Designing a nanobody against a YtkA-like domain

A phenylalanine on a β-strand is the landmark of this site on the YtkA-like domain-containing protein of Silvibacterium bohemicum. Beside it lie a proline-containing loop and strands bearing both acidic and basic side chains. Every structure here is computed, and every verdict on binding is a prediction, not a measurement.

Target sequence: MVNASLLLLAEALAMTACHRTRPIDDAGISIQQRITPQPPRVGPASVAIQLSDAAARPVEAVRITVEADMSHPGMSPVFAEARKEKPGDYLATLNLNMGGDWVVLTHVELPGGKKLERQMDLRGVASR

Starting nanobody: EVQLVESGGGLVQAGGSLRLSCVASGIISDGTPMAWYRQPPGNERDWVATIFRRRINYADSVKGRFTVSRDNAKNTLYLQMNSLEPEDTATYYCWDPFSSIWGQGTLVTVSS

Numbering is sequential along each chain, not by an antibody scheme. Mutations always belong to the binder, and each step is compared with the template, the best design so far.

At the start, binder Pro33, Thr50, Phe52, Pro97 and Phe98 surround the landmark, target Phe79. Framework Trp47 lies along the target loop from Gly74 to Pro77, and binder Arg55 forms salt bridges with target Glu67 and Asp69.

Step 1. What does p.Ile56Thr/p.Asn57Phe do in CDR2? Result: The modelled interface improves, and this variant becomes the template. Position 56 has no lasting target contact with either side chain. Phe57 rests on target Pro77, as Asn57 did, and binder Thr50 now reaches that proline too. An aromatic face against a proline ring is a plausible source of the gain, though the mutations are not separated.

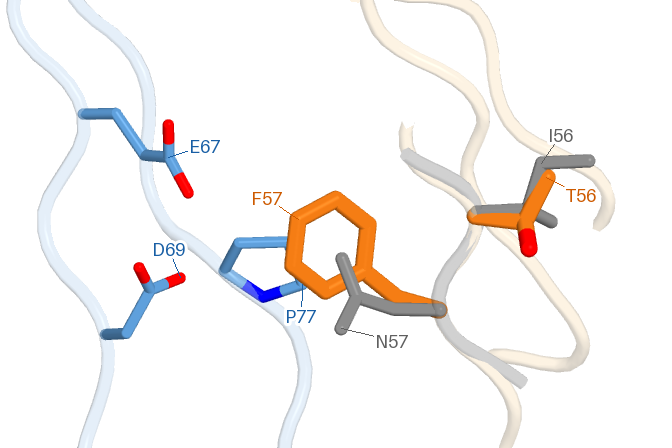
Mutations p.Ile56Thr/p.Asn57Phe near target Glu67, Asp69 and Pro77, with old side chains gray, new ones orange and target residues blue. Each close-up shows one of several predicted models, with close polar atoms joined by dashes; a bond that most other predictions lack is treated as absent in the text.

Step 2. How does p.Phe98Leu in CDR3 fare? Result: Again the modelled interface improves, and Leu98 is carried forward. Leucine keeps the ring's contacts with target Thr65, Phe79, Ala80 and Glu81. Binder Gly31 gains a backbone hydrogen bond to target Arg63, while Trp47 loses touch with target Pro77. A smaller hydrophobic group may settle more easily against these strands.

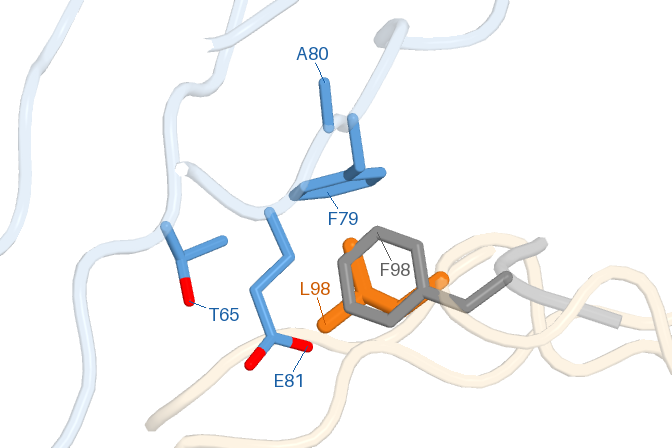
Mutation p.Phe98Leu with target Thr65, Phe79, Ala80 and Glu81.

Step 3. What follows from p.Arg53Tyr/p.Pro97Gly, in CDR2 and CDR3? Result: The modelled interface deteriorates sharply, so the template stays. Tyr53 trades arginine's contact with target His107 for a hydrogen bond to Glu109 and packing against Lys115. Gly97 only grazes target Phe79, and binder Leu98 loses that ring as well. Thinner packing around Phe79 may outweigh the new bond, but either mutation could contribute.

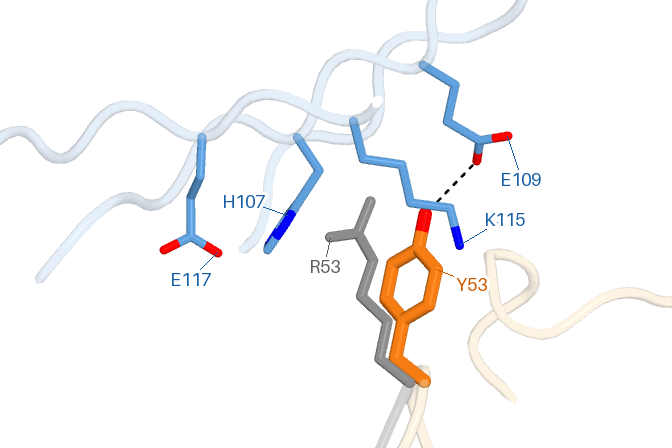
Mutation p.Arg53Tyr with target His107, Glu109, Lys115 and Glu117.

Step 4. Does p.Ala59Val in CDR2 make a difference? Result: The modelled interface is essentially unchanged, and Ala59 remains. Both side chains merely brush target Gly74, so the added bulk apparently finds little to press against.

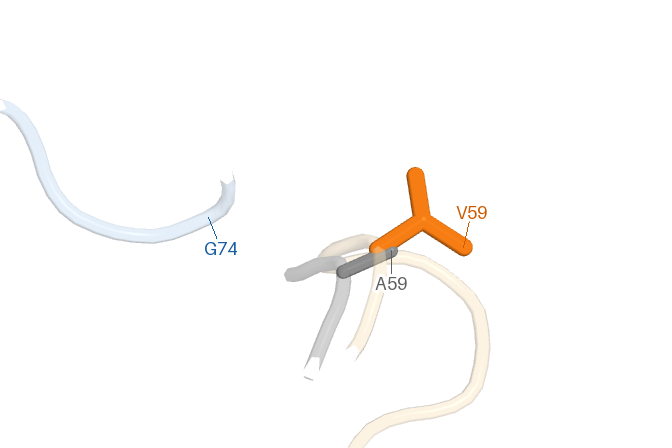
Mutation p.Ala59Val with target Gly74.

Step 5. What is the effect of p.Ser29Asn/p.Asp30Ser in CDR1? Result: The modelled interface holds about level, and neither mutation is kept. Asn29 hydrogen-bonds to target Arg63, which serine only skimmed, but binder Gly31 loses its backbone bond there. Ser30 gives up aspartate's faint contact with target Lys115, and binder Trp47 regains target Pro77. The gains and losses may simply cancel.

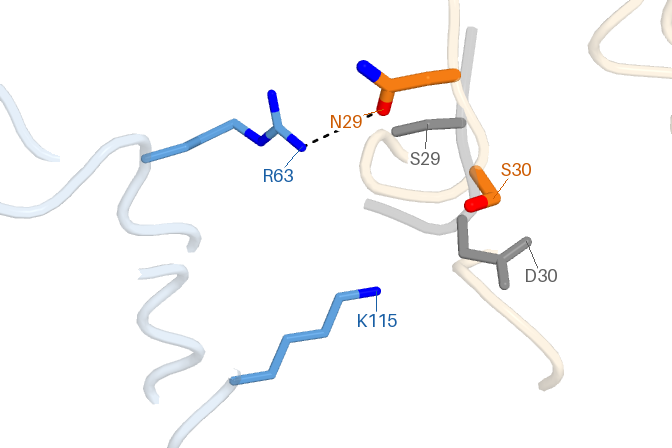
Mutations p.Ser29Asn/p.Asp30Ser with target Arg63 and Lys115.

Step 6. What happens with p.Phe57Ile in CDR2? Result: The modelled interface deteriorates, and the template keeps Phe57. Isoleucine makes only glancing contact with target Asp69 and Pro77, whereas the ring sat against Pro77. A new hydrogen bond from binder Tyr37 to target Ser76 and renewed Trp47 packing on the proline do not compensate. Hydrophobicity alone seems insufficient here; shape probably matters.

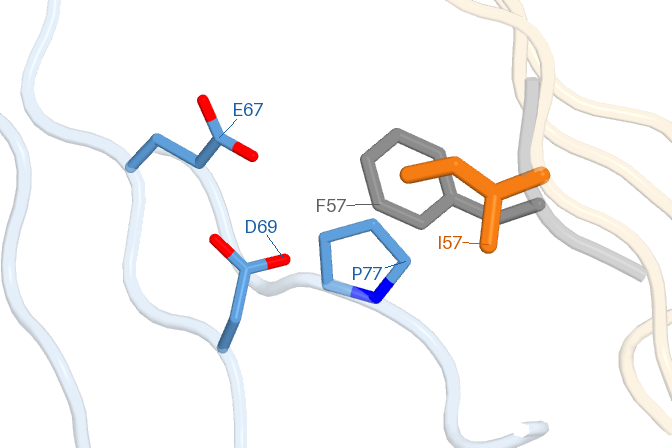
Mutation p.Phe57Ile with target Glu67, Asp69 and Pro77.

Step 7. How does CDR2 respond to p.Thr50Glu/p.Phe57Pro? Result: The modelled interface deteriorates severely, and the pair is dropped. No reliable binding arrangement emerges, so only the old contacts are known: Thr50 against target Pro77 and Phe79, and Phe57 against Pro77. Glutamate would bring charge into a nonpolar patch, while proline removes the aromatic ring and constrains the backbone. Either could be responsible.

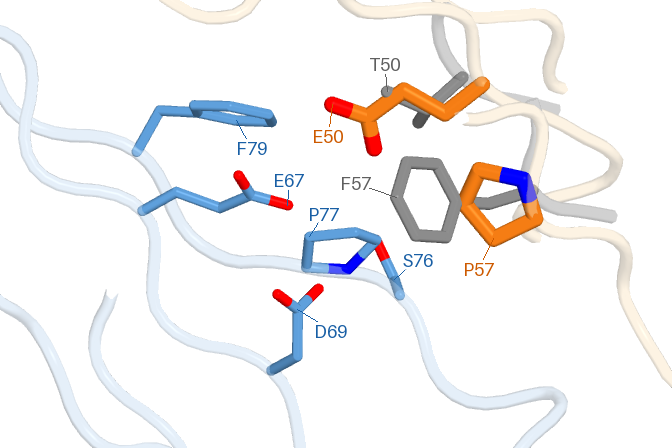
Mutations p.Thr50Glu/p.Phe57Pro with target Glu67, Asp69, Ser76, Pro77 and Phe79.

Step 8. What comes of p.Ser29Tyr/p.Ser99Arg, in CDR1 and CDR3? Result: This pair improves the modelled interface and enters the template. Tyr29 both hydrogen-bonds to and packs against target Arg63, which serine hardly reached. Binder Gly31 loses its bond to that arginine, and Trp47 recovers target Pro77. Position 99 makes no persistent contact before or after. The tyrosine's added packing may help, but an indirect effect of Arg99 cannot be excluded.

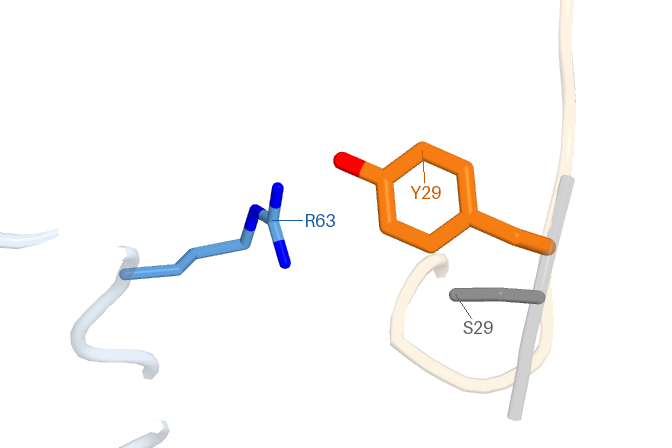
Mutation p.Ser29Tyr with target Arg63.

Step 9. Where does p.Thr50Trp/p.Phe52Leu/p.Arg55His in CDR2 lead? Result: The modelled interface deteriorates greatly, leaving the template in place. The variant cannot be positioned with confidence. In the template, Thr50 meets target Pro77 and Phe79, Phe52 spans target Thr65, Glu67, Phe79 and His107, and Arg55 pairs with Glu67. Crowding by tryptophan, reduced coverage by leucine and histidine's shorter, mostly neutral side chain are all possible causes.

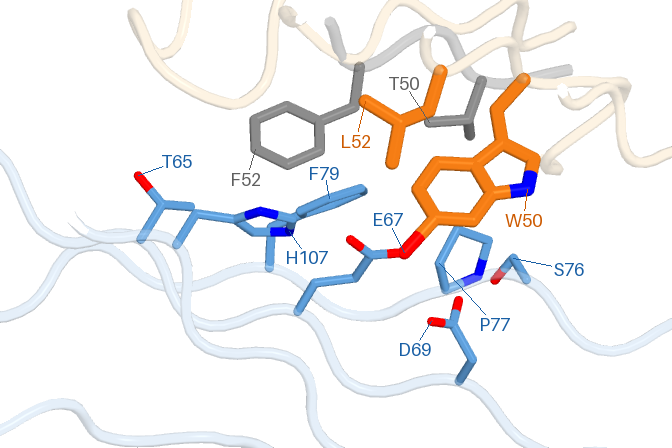
Mutations p.Thr50Trp/p.Phe52Leu with target Thr65, Glu67, Asp69, Ser76, Pro77, Phe79 and His107.

Step 10. What does p.Phe57His do in CDR2? Result: There is no appreciable change in the modelled interface, and Phe57 stays. Histidine lies against target Pro77 just as phenylalanine does. Together with the isoleucine of step 6, this suggests that a flat ring counts for more here than hydrophobicity.

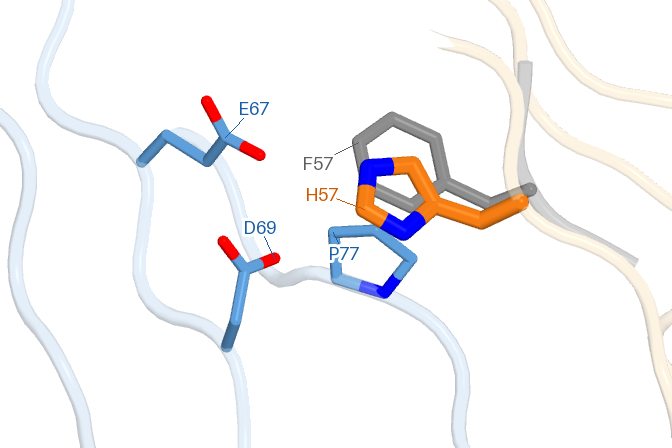
Mutation p.Phe57His with target Glu67, Asp69 and Pro77.

Step 11. How does p.Tyr29Phe/p.Pro97Ser/p.Leu98Ile, across CDR1 and CDR3, perform? Result: The modelled interface improves, making this the new template. Phe29 loses tyrosine's hold on target Arg63, which instead bonds to the backbone of binder Asp30. Ser97 preserves contact with target Phe79, and Ile98 retains Phe79, Ala80 and Glu81. Binder Arg53 no longer packs against target His107. These contacts do not clearly explain the gain, and no single mutation can be credited.

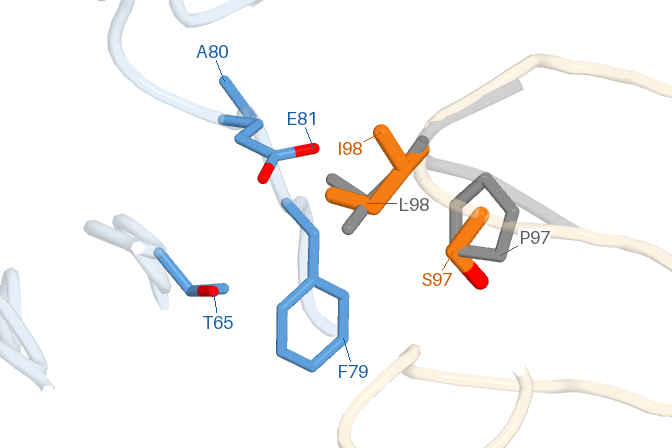
Mutations p.Pro97Ser/p.Leu98Ile with target Thr65, Phe79, Ala80 and Glu81.

Step 12. What is the outcome of p.Asp30Gly/p.Arg53Tyr, in CDR1 and CDR2? Result: With this pair the modelled interface deteriorates, so the template stands. Tyr53 packs against target Lys115, replacing a positive charge that sat close to the lysine's own. That looks helpful, but Gly30 loses the backbone bond to target Arg63, perhaps through added flexibility. Tyr53 has now appeared in two poorer variants, though never alone.

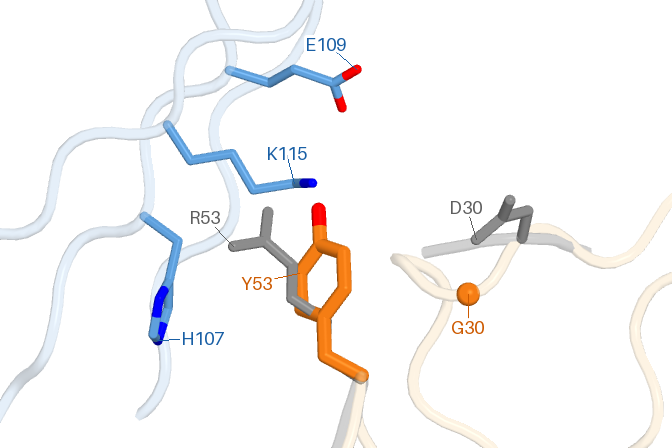
Mutations p.Asp30Gly/p.Arg53Tyr with target His107, Glu109 and Lys115.

Step 13. What results from p.Asp30Gly/p.Pro33Ala/p.Tyr58Phe, in CDR1 and CDR2? Result: The modelled interface deteriorates markedly, and none is adopted. No dependable complex is predicted. Previously, the Asp30 backbone bonded to target Arg63, Pro33 leaned on target Phe79, and Tyr58 skimmed target Gly74. Introducing glycine while removing proline may loosen CDR1 and weaken its packing, although the individual effects are unknown.

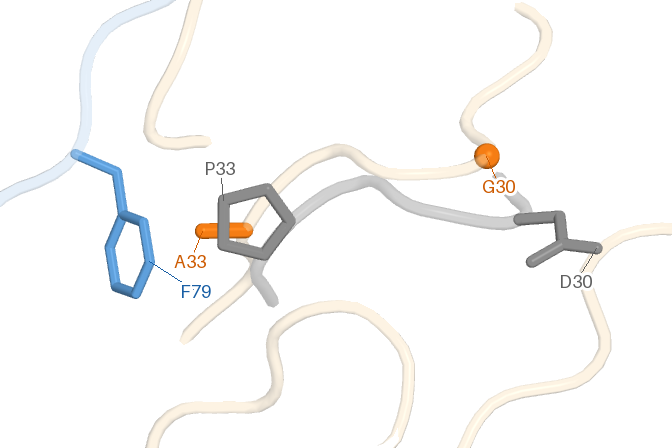
Mutations p.Asp30Gly/p.Pro33Ala with target Phe79.

Step 14. How does p.Asp30Leu/p.Phe52Lys, in CDR1 and CDR2, turn out? Result: The modelled interface deteriorates steeply; the template is retained. The variant's placement is too uncertain to assign contacts. Phe52 had covered target Thr65, Phe79 and His107, and a flexible, charged lysine is probably a poor substitute for that ring. Replacing Asp30, whose backbone bonded to target Arg63, may also contribute.

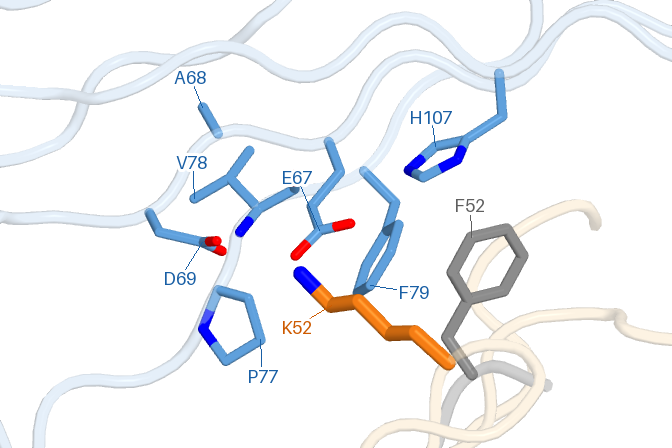
Mutation p.Phe52Lys, overlaid on the template's pose, with target Glu67, Ala68, Asp69, Pro77, Val78, Phe79 and His107.

Step 15. What does p.Arg55Gly do in CDR2? Result: This single mutation makes the modelled interface deteriorate drastically, and Arg55 stays. No trustworthy pose remains. Arginine had formed salt bridges with target Glu67 and Asp69, which glycine cannot supply. With nothing else altered, this is direct evidence that the prediction depends on Arg55, most likely through its charge and reach.

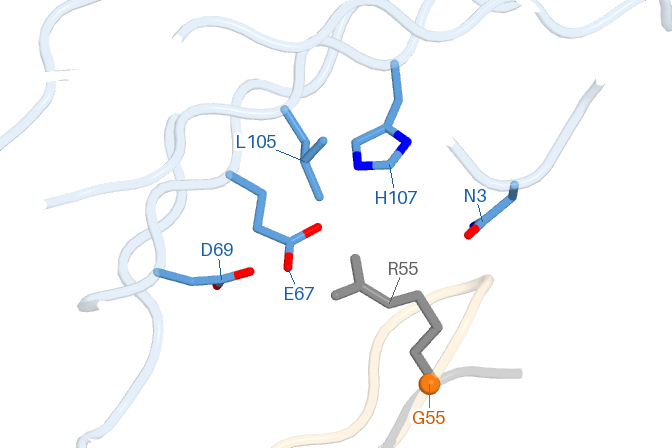
Mutation p.Arg55Gly, overlaid on the template's pose, with target Asn3, Glu67, Asp69, Leu105 and His107.

Step 16. What happens with p.Asp30Trp/p.Arg55Tyr/p.Phe57Met, in CDR1 and CDR2? Result: The modelled interface deteriorates heavily, and the variant is set aside. Its position on the target is unresolved. Tyrosine cannot reproduce arginine's salt bridges to target Glu67 and Asp69, which, given step 15, may be explanation enough. Yet methionine also removes the ring facing target Pro77, and tryptophan adds bulk where the backbone met target Arg63.

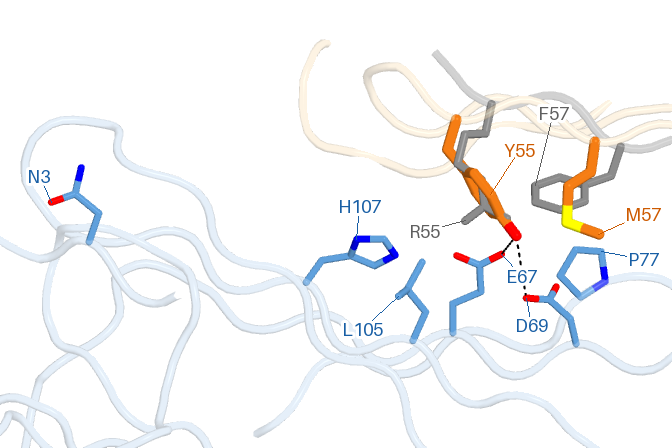
Mutations p.Arg55Tyr/p.Phe57Met with target Asn3, Glu67, Asp69, Pro77, Leu105 and His107.

Step 17. How does p.Gly31Tyr/p.Pro33Lys/p.Phe52Leu, in CDR1 and CDR2, fare? Result: The modelled interface deteriorates by a wide margin, and the template is unaltered. No convincing arrangement is found. Gly31 had only grazed target Arg63, but Pro33 and Phe52 both pressed on target Phe79, with Phe52 also covering Thr65 and His107. Adding charge and removing a ring around Phe79 could disrupt that cluster, while tyrosine might crowd CDR1.

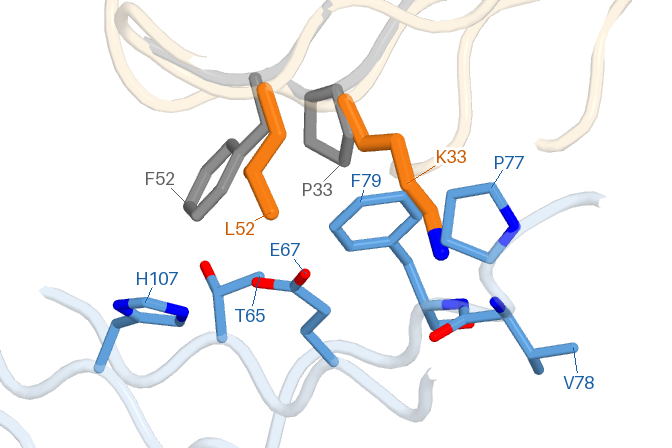
Mutations p.Pro33Lys/p.Phe52Leu, overlaid on the template's pose, with target Thr65, Glu67, Pro77, Val78, Phe79 and His107.

The best design is the template from step 11, which differs from the start by p.Ser29Phe/p.Ile56Thr/p.Asn57Phe/p.Pro97Ser/p.Phe98Ile/p.Ser99Arg. Its interface is confidently modelled and predicted to be far better than the original.

Final nanobody: EVQLVESGGGLVQAGGSLRLSCVASGIIFDGTPMAWYRQPPGNERDWVATIFRRRTFYADSVKGRFTVSRDNAKNTLYLQMNSLEPEDTATYYCWDSIRSIWGQGTLVTVSS

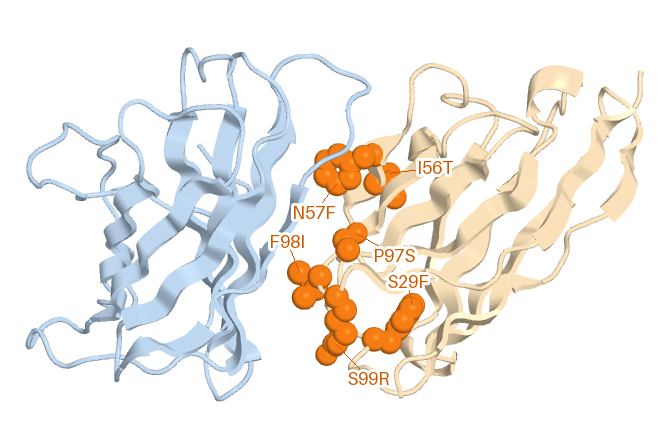
The final complex, with the target pale blue, the binder pale orange and side chains that differ from the start as orange spheres.

What does this target want from a binder? The predictions favor close, uncharged packing around target Phe79, supplied by binder Pro33, Thr50, Phe52, a small side chain such as serine at 97, and a branched aliphatic one at 98. They favor arginine at binder position 55, facing target Glu67 and Asp69, and a flat ring at 57, phenylalanine or histidine, against target Pro77. Binder Trp47 covers the adjoining loop, while target Arg63 accepts varied CDR1 partners.

The clearest things to avoid are losing Arg55 and placing isoleucine at 57. Evidence from combined mutations also argues against charge or extra bulk near target Phe79, replacing binder Pro33 or Phe52, glycine at 30 or 97, and tyrosine at 53. Throughout, the predictions favor preserving the central packing and salt bridges over adding hydrogen bonds at the rim.